A tryptophan lies on the surface of a β-sheet in the iron-sulfur cluster assembly protein CyaY, from unclassified Burkholderiales. That sheet is the target site for an 85-residue helical minibinder.

Target sequence: MSETQFLHRVEETLVRIEAALDEAGVDADCSRSGHVLTIELENGAQIVVNAQAPTRQIWVASRSSGAMHFDADADRWIDRRSGAELFESLSRVVTALRGAETHLLG

Starting binder: SEEEEEEEERELRFEMRIARRVIRQIIAARNARRARGPSPATDEALRALVKFAYALLDAIEESFPGNPEARRFVRAMRRLVRRLA

A model of the two together, with the target as the first chain:
């Protein structure tokens, strides 16, 4: 996958994450700069999503989840260590940080 | 086991490499801001990279709690990010 194709998919993915948060009714302040998306939950907890072009990966970091990294796999992003899909992982992280079940649809 | 320790060291080195790359991006953004003057776009970009750096350093600390190399690295990098922000 070329860097241009990668960054295009990243852009689509970040837009989708913001939309999924809105659709799920998550009260979050999202800010976006380039390929970094910062999600600040109502309780102040933060999830940061960043693209790493040299590795062709999306990286997710939060205080409670540690670092996760996802490779493109067809039309999905997969964490090779866990087998989890990006939106599944984000749902779990947001659920844990909020204390309320949250389903983010990709 | 020796195999588990080797895997942990490789994983730690990979995450430290990414953290160093993010810090170089912060330095580059800060230099650009100094040269061109502040703007809403460059200020936001710098803040986003700083937030990601702290989140990544927190994640490294949590992932390797008994590892002295990780602890030294996280401490040093937090100090550097603080000076750059």
């Amino acid at each position: 996958m070329s860097e241009t194709q990668f960054l295009h998919r990243v852009e689509e993915t970040l837009v989708r994450i913001e939309a999924a948060l809105d659709e799920a009714g998550v009260d979050a302040d999202c800010s976006r700069s380039g390929h970094v998306l910062t999600i600040e939950l109502e309780n102040g907890a933060q999830i940061v999503v960043n693209a790493q072009a040299p590795t062709r990966q999306i990286w997710v970091a939060s205080r409670s989840s540690g670092a996760m990294h996802f490779d493109a796999d067809a039309d999905r992003w997969i964490d090779r260590r866990s087998g989890a899909e990006l939106f599944e992982s984000l749902s779990r992280v947001v659920t844990a940080l909020r204390g309320a079940e949250t389903h983010l649809l990709g | 086991s020796e195999e588990e320790e080797e895997e942990e060291e490789r994983e730690l080195r990979f995450e430290m490499r990414i953290a160093r790359r993010v810090i170089r991006q912060i330095i580059a953004a800060r230099n650009a801001r100094r040269a061109r003057g502040p703007s809403p776009a460059t200020d936001e970009a710098l803040r986003a990279l700083v937030k990601f750096a702290y989140a990544l350093l927190d994640a490294i600390e949590e992932s390797f709690p008994g590892n002295p190399e990780a602890r030294r690295f996280v401490r040093a990098m937090r100090r550097l990010v603080r000076r750059l922000a």

All structures and binding changes described here are computed predictions, not experimental observations. Every mutation is in the binder, and the starting design serves as the first running best.

The Ala45Val/Phe52Trp variant is predicted to bind the target worse and is dropped. In the binder's second helix, Ala45 only grazes the target's Ser33, while Phe52 rests on its Val48, Asn50, Trp59 and Ala61. The variant has no reliable pose, perhaps because the larger side chains crowd the sheet.

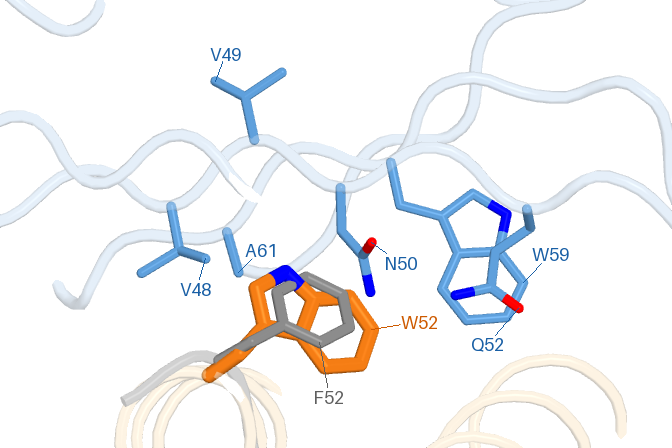
Phe52Trp near the target's Val48, Asn50, Trp59 and Ala61, with the old side chain gray, the new one orange and target residues blue. In every panel, a dashed line is a polar contact in that particular model; only those that persist from model to model count as bonds in the text.

The complex bearing Arg21Ser/Lys51Ala is predicted to be looser than with the running best. Arg21, in the first helix, lies against the target's Pro54, and Lys51 against its Thr38. Shortening both probably removes useful packing surface, and no dependable pose emerges.

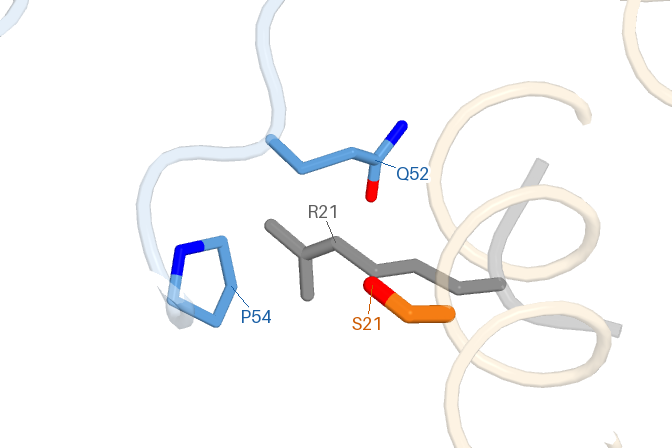
Arg21Ser near the target's Gln52 and Pro54.

Binding is evaluated for Phe52Asn/Leu56Asn, which hurts the predicted affinity. Both original side chains touch the target's Trp59. Small polar amides are poor substitutes for hydrocarbon against an indole ring, which may explain why the variant cannot be placed with confidence.

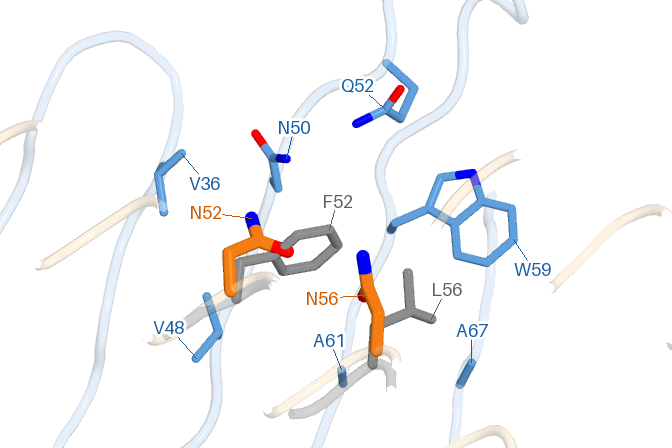
Phe52Asn/Leu56Asn laid onto the earlier pose, near the target's Val48, Trp59 and Ala61.

The Glu15Gln/Ala35Arg variant is predicted to bind better and becomes the running best. Glu15 lies against the target's Trp59, whereas Gln15 meets its Gly66 and Ala67 and hydrogen-bonds to the Ala67 backbone. The binder's Phe14 also gains contact with the target's Arg81. Position 35 makes no lasting contact either way, so the neutral amide is the likelier contributor, although it is not tested alone.

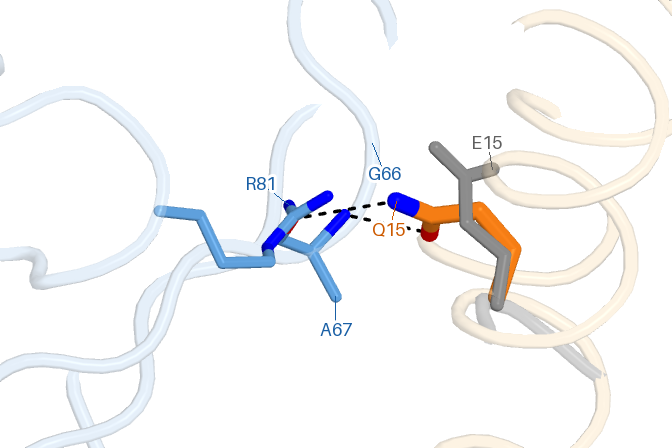
Glu15Gln near the target's Gly66, Ala67 and Arg81, with the old binder laid onto the new pose.

With Ile18Met/Leu56Gln, the modelled complex is likely looser. Met18 keeps isoleucine's contacts with the target's Trp59 and Ala67 and adds His69, but Gln56 retains only Ala67 where leucine also covers Gly66. The loss of nonpolar packing at 56 may outweigh the added reach at 18.

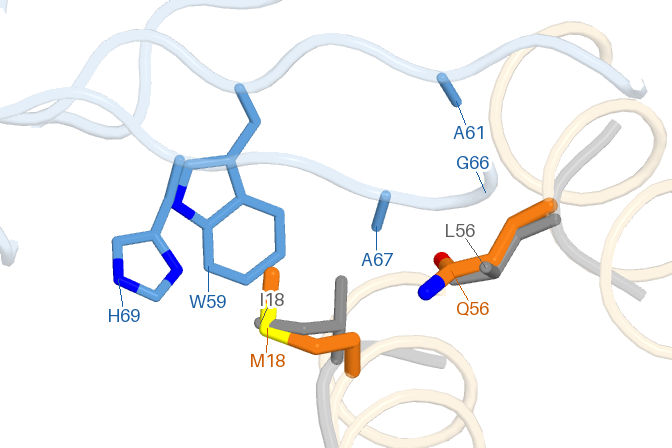
Ile18Met/Leu56Gln near the target's Trp59, Gly66, Ala67 and His69.

Evaluation of Leu49Met/Lys51Leu predicts a large gain in binding, and both mutations are carried forward. Met49 loses leucine's faint contact with the target's Asn50. Leu51 brushes its Thr38, Gln46 and Val48, where lysine brushes only Thr38. A nonpolar side chain may suit this patch, but such light contacts do not explain the size of the gain.

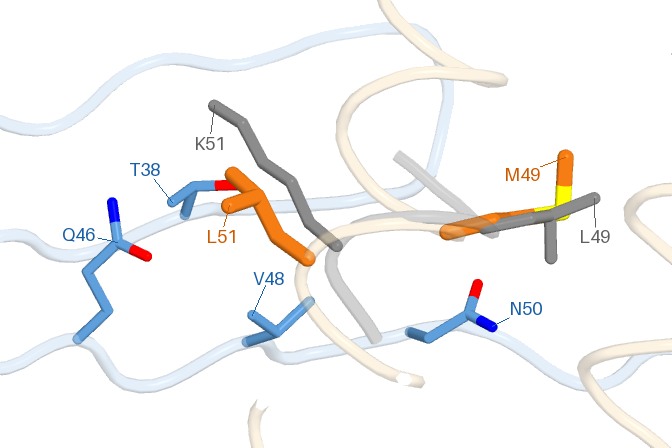
Leu49Met/Lys51Leu near the target's Thr38, Gln46, Val48 and Asn50.

The Phe14Gln/Gln25Val variant is predicted to bind far worse. It gives up a ring that lies against the target's His69 and Arg81, along with the amide that hydrogen-bonds to its Gln52. Either loss could account for the absence of a trustworthy pose.

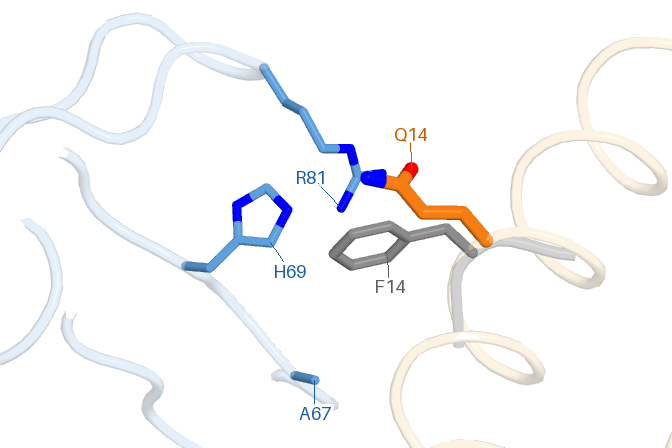
Phe14Gln laid onto the earlier pose, near the target's Ala67, His69 and Arg81.

The complex bearing Arg21Tyr/Phe52Arg is expected to be much looser, and its pose is uncertain. In the running best, Arg21 leans on the target's Trp59, and Phe52 covers its Val48, Asn50, Trp59, Val60 and Ala61. Burying a charge on this largely nonpolar patch is probably costly.

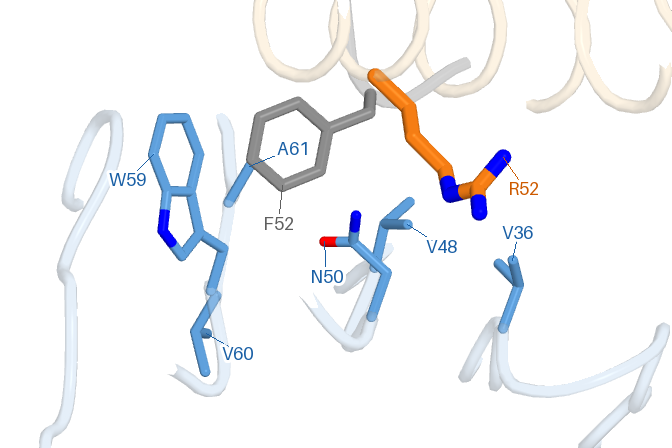
Phe52Arg near the target's Val48, Asn50, Trp59, Val60 and Ala61.

Binding is evaluated for Gln15Leu/Glu44Tyr, which greatly weakens it in the prediction. Leucine cannot reproduce Gln15's hydrogen bond to the backbone of the target's Ala67, and tyrosine adds bulk where Glu44 meets its Ser33. Without a reliable pose, the two effects remain conjecture.

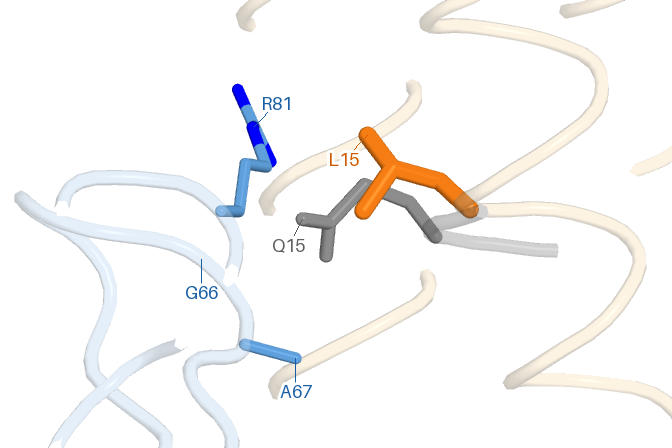
Gln15Leu near the target's Gly66, Ala67 and Arg81.

The Ile18Phe/Pro65Ala variant is predicted to bind better and is kept. Phe18 preserves the contacts with the target's Trp59 and Ala67 and extends to Met68 and His69, while the binder's Gln25 also settles against Trp59. The broad ring plausibly fills this space better than isoleucine. Position 65, in a binder loop, has no steady target contact, though an indirect effect is possible.

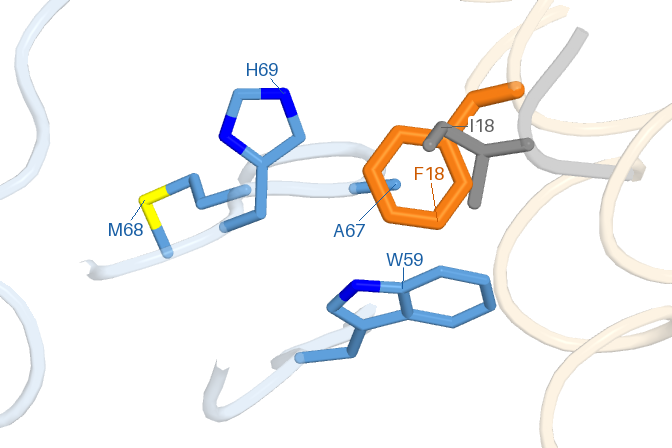
Ile18Phe near the target's Trp59, Ala67, Met68 and His69.

With Glu44Gln/Phe52Arg, the predicted complex is far looser than with the running best. Glu44's contact with the target's Ser33 and Phe52's broad footing, now including the target's Ala67, give way to an uncertain pose. Arginine at 52 has now fared badly with two different partner mutations, making it the stronger suspect.

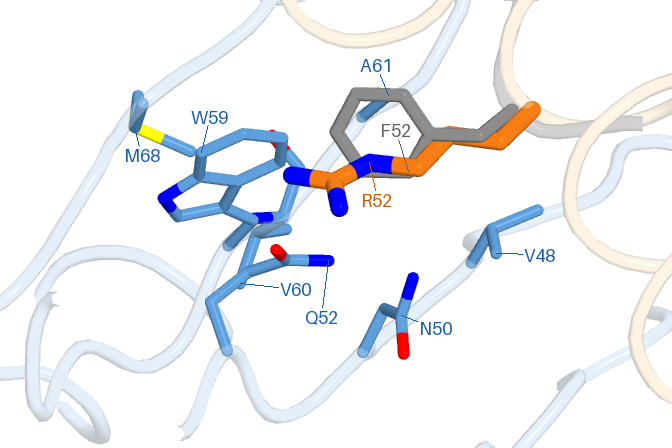
Phe52Arg laid onto the earlier pose, near the target's Val48, Trp59, Val60 and Ala61.

Evaluation of Glu11Val/Val22Ile predicts a large loss of binding. Val11 cannot form glutamate's salt bridge with the target's Arg81, and the binder's Phe18 loses touch with the target's Met68. Ile22 meets the target's Trp59 just as valine does, so the missing charge pair is the more evident explanation.

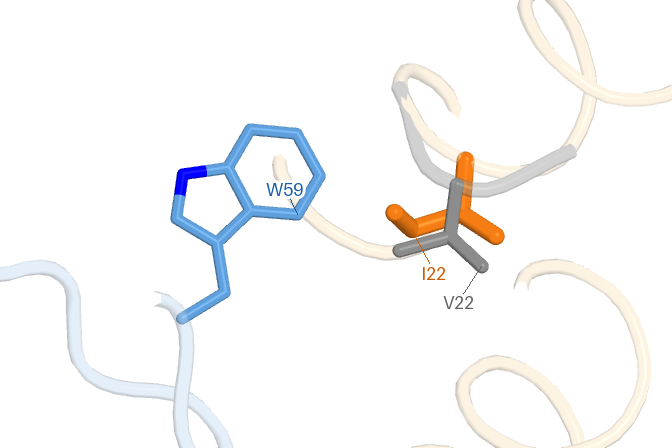
Val22Ile beside the target's Trp59.

The Phe14Tyr/Arg21Met variant is predicted to bind far worse. Tyr14 keeps the contacts with the target's His69 and Arg81 and adds a hydrogen bond to His69, while Met21, like arginine, touches its Trp59. These contacts do not explain the decline, although losing arginine's positive charge beside an aromatic ring may matter.

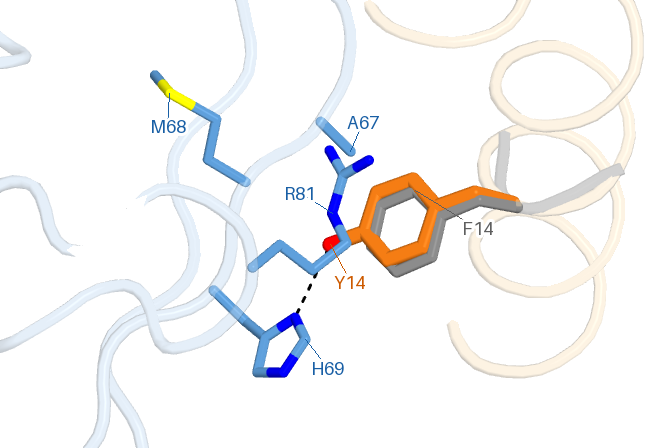
Phe14Tyr near the target's Ala67, Met68, His69 and Arg81.

The complex bearing Phe14Glu/Arg21Lys is expected to be much looser and has no dependable pose. Glutamate might seem a natural partner for the target's Arg81, but it lacks the flat face that Phe14 presents to that residue and His69. Lysine keeps the charge beside the target's Trp59 but lacks arginine's planar guanidinium group.

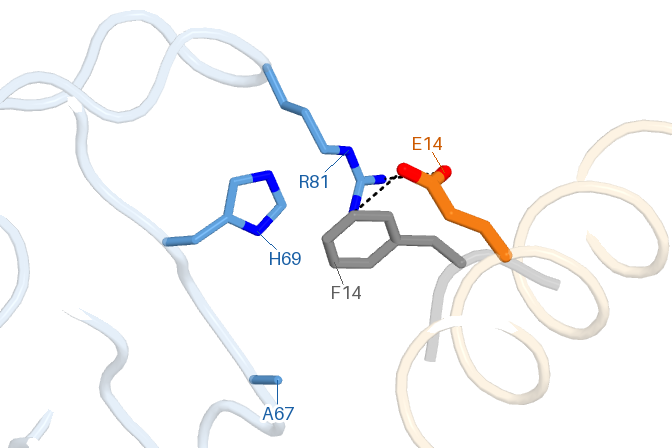
Phe14Glu near the target's Ala67, His69 and Arg81.

Binding is evaluated for Phe18Tyr/Met49Leu, which sharply lowers the predicted affinity. Tyr18 retains phenylalanine's contacts and hydrogen-bonds to the target's His69, but the binder's Gln15 no longer packs against the target's Ala67. Leu49 only skims the target's Gln52, where methionine also skims Asn50 and Trp59. The new hydrogen bond may not repay the cost of stripping water from the hydroxyl.

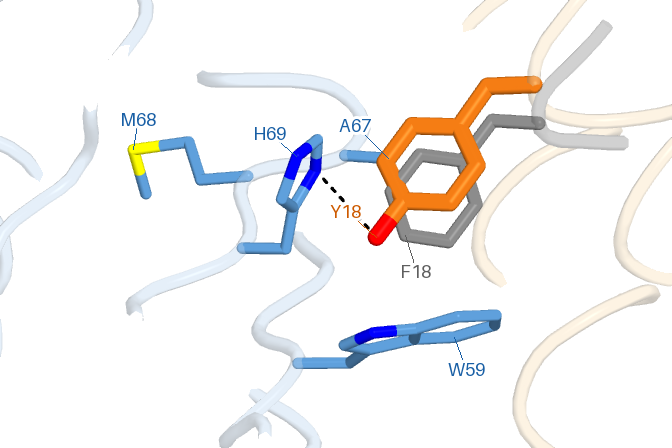
Phe18Tyr near the target's Trp59, Ala67, Met68 and His69.

The Glu11Asp/Phe18Ala variant is predicted to bind far worse. Asp11 preserves the salt bridge to the target's Arg81, but Ala18 scarcely reaches its Trp59, Ala67 and His69. The binder's Gln25, Phe52 and Ala55 also lose contacts, suggesting that the ring at 18 helps seat both helices.

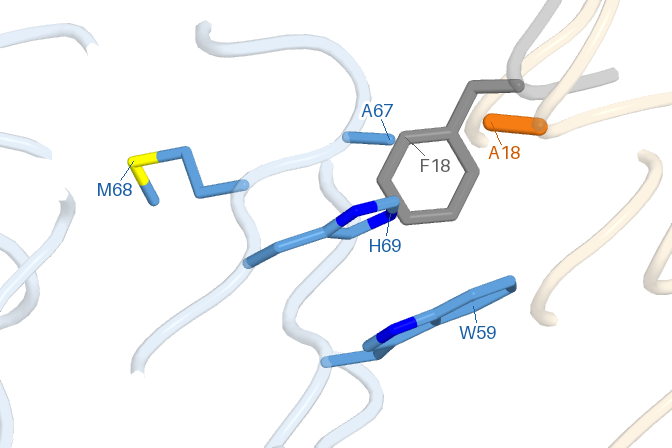
Phe18Ala near the target's Trp59, Ala67, Met68 and His69.

With Met49Leu/Ala55Val, the modelled complex is likely tighter, and both mutations are kept. Val55 meets the target's Ala61 and Ser62 as alanine does, but with more nonpolar surface, and the binder's Leu51 now rests firmly on the target's Val48. Leu49 remains marginal. Its presence here suggests that tyrosine was the main liability in Phe18Tyr/Met49Leu.

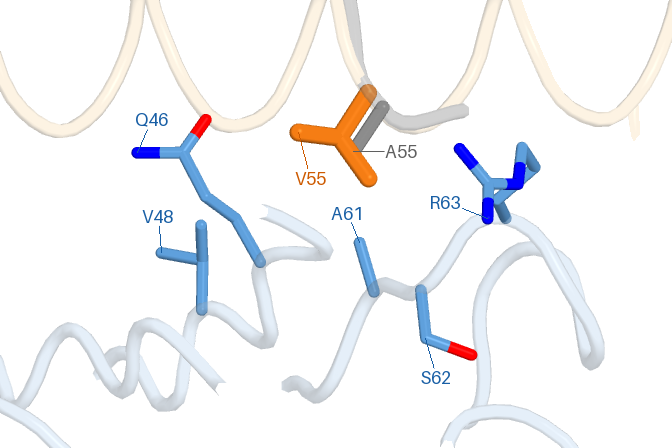
Ala55Val near the target's Val48, Ala61, Ser62 and Arg63.

This last candidate is the best overall, with a confidently modelled interface and far better predicted binding than the start. It carries Glu15Gln/Ile18Phe/Ala35Arg/Lys51Leu/Ala55Val/Pro65Ala, with position 49 back at leucine.

Final binder: SEEEEEEEERELRFQMRFARRVIRQIIAARNARRRRGPSPATDEALRALVLFAYVLLDAIEESFAGNPEARRFVRAMRRLVRRLA

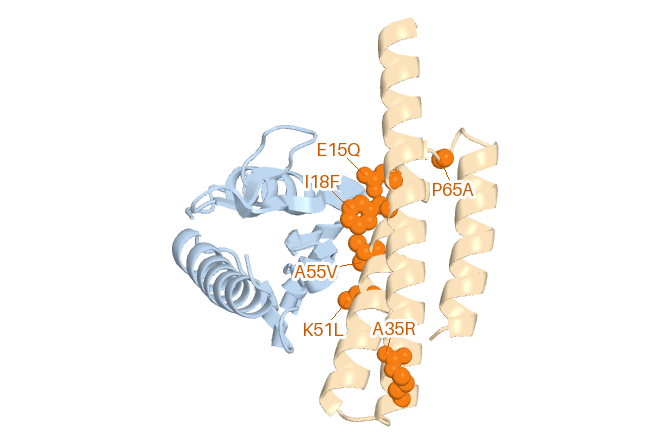
The final complex, with the target pale blue, the binder pale orange and side chains that differ from the start as orange spheres.

The predictions favor a binder that surrounds the target's Trp59 and covers the neighboring sheet with close-fitting, mostly nonpolar side chains. Phenylalanines at binder positions 14, 18 and 52 carry this interface, the first against the target's His69 and Arg81 and the others against its Trp59 and Ala67. Leu51, Val55 and Leu56 extend the binder's nonpolar cover, while Arg21, Val22 and Gln25 flank the tryptophan. Around this core, the favored polar groups are an acid at 11 for the target's Arg81 and an amide at 15 for the backbone of its Ala67. The final model also pairs the binder's Glu44 with the target's Ser33, and its Glu62 with the target's Arg63.

Because the mutations come in pairs, individual preferences remain inferences. The predictions argue against charge, small polar groups or extra bulk at 52, polar residues at 56, a small side chain at 18, and replacing Arg21. They also disfavor tyrosine at 14 or 18, even though it adds a hydrogen bond to the target's His69.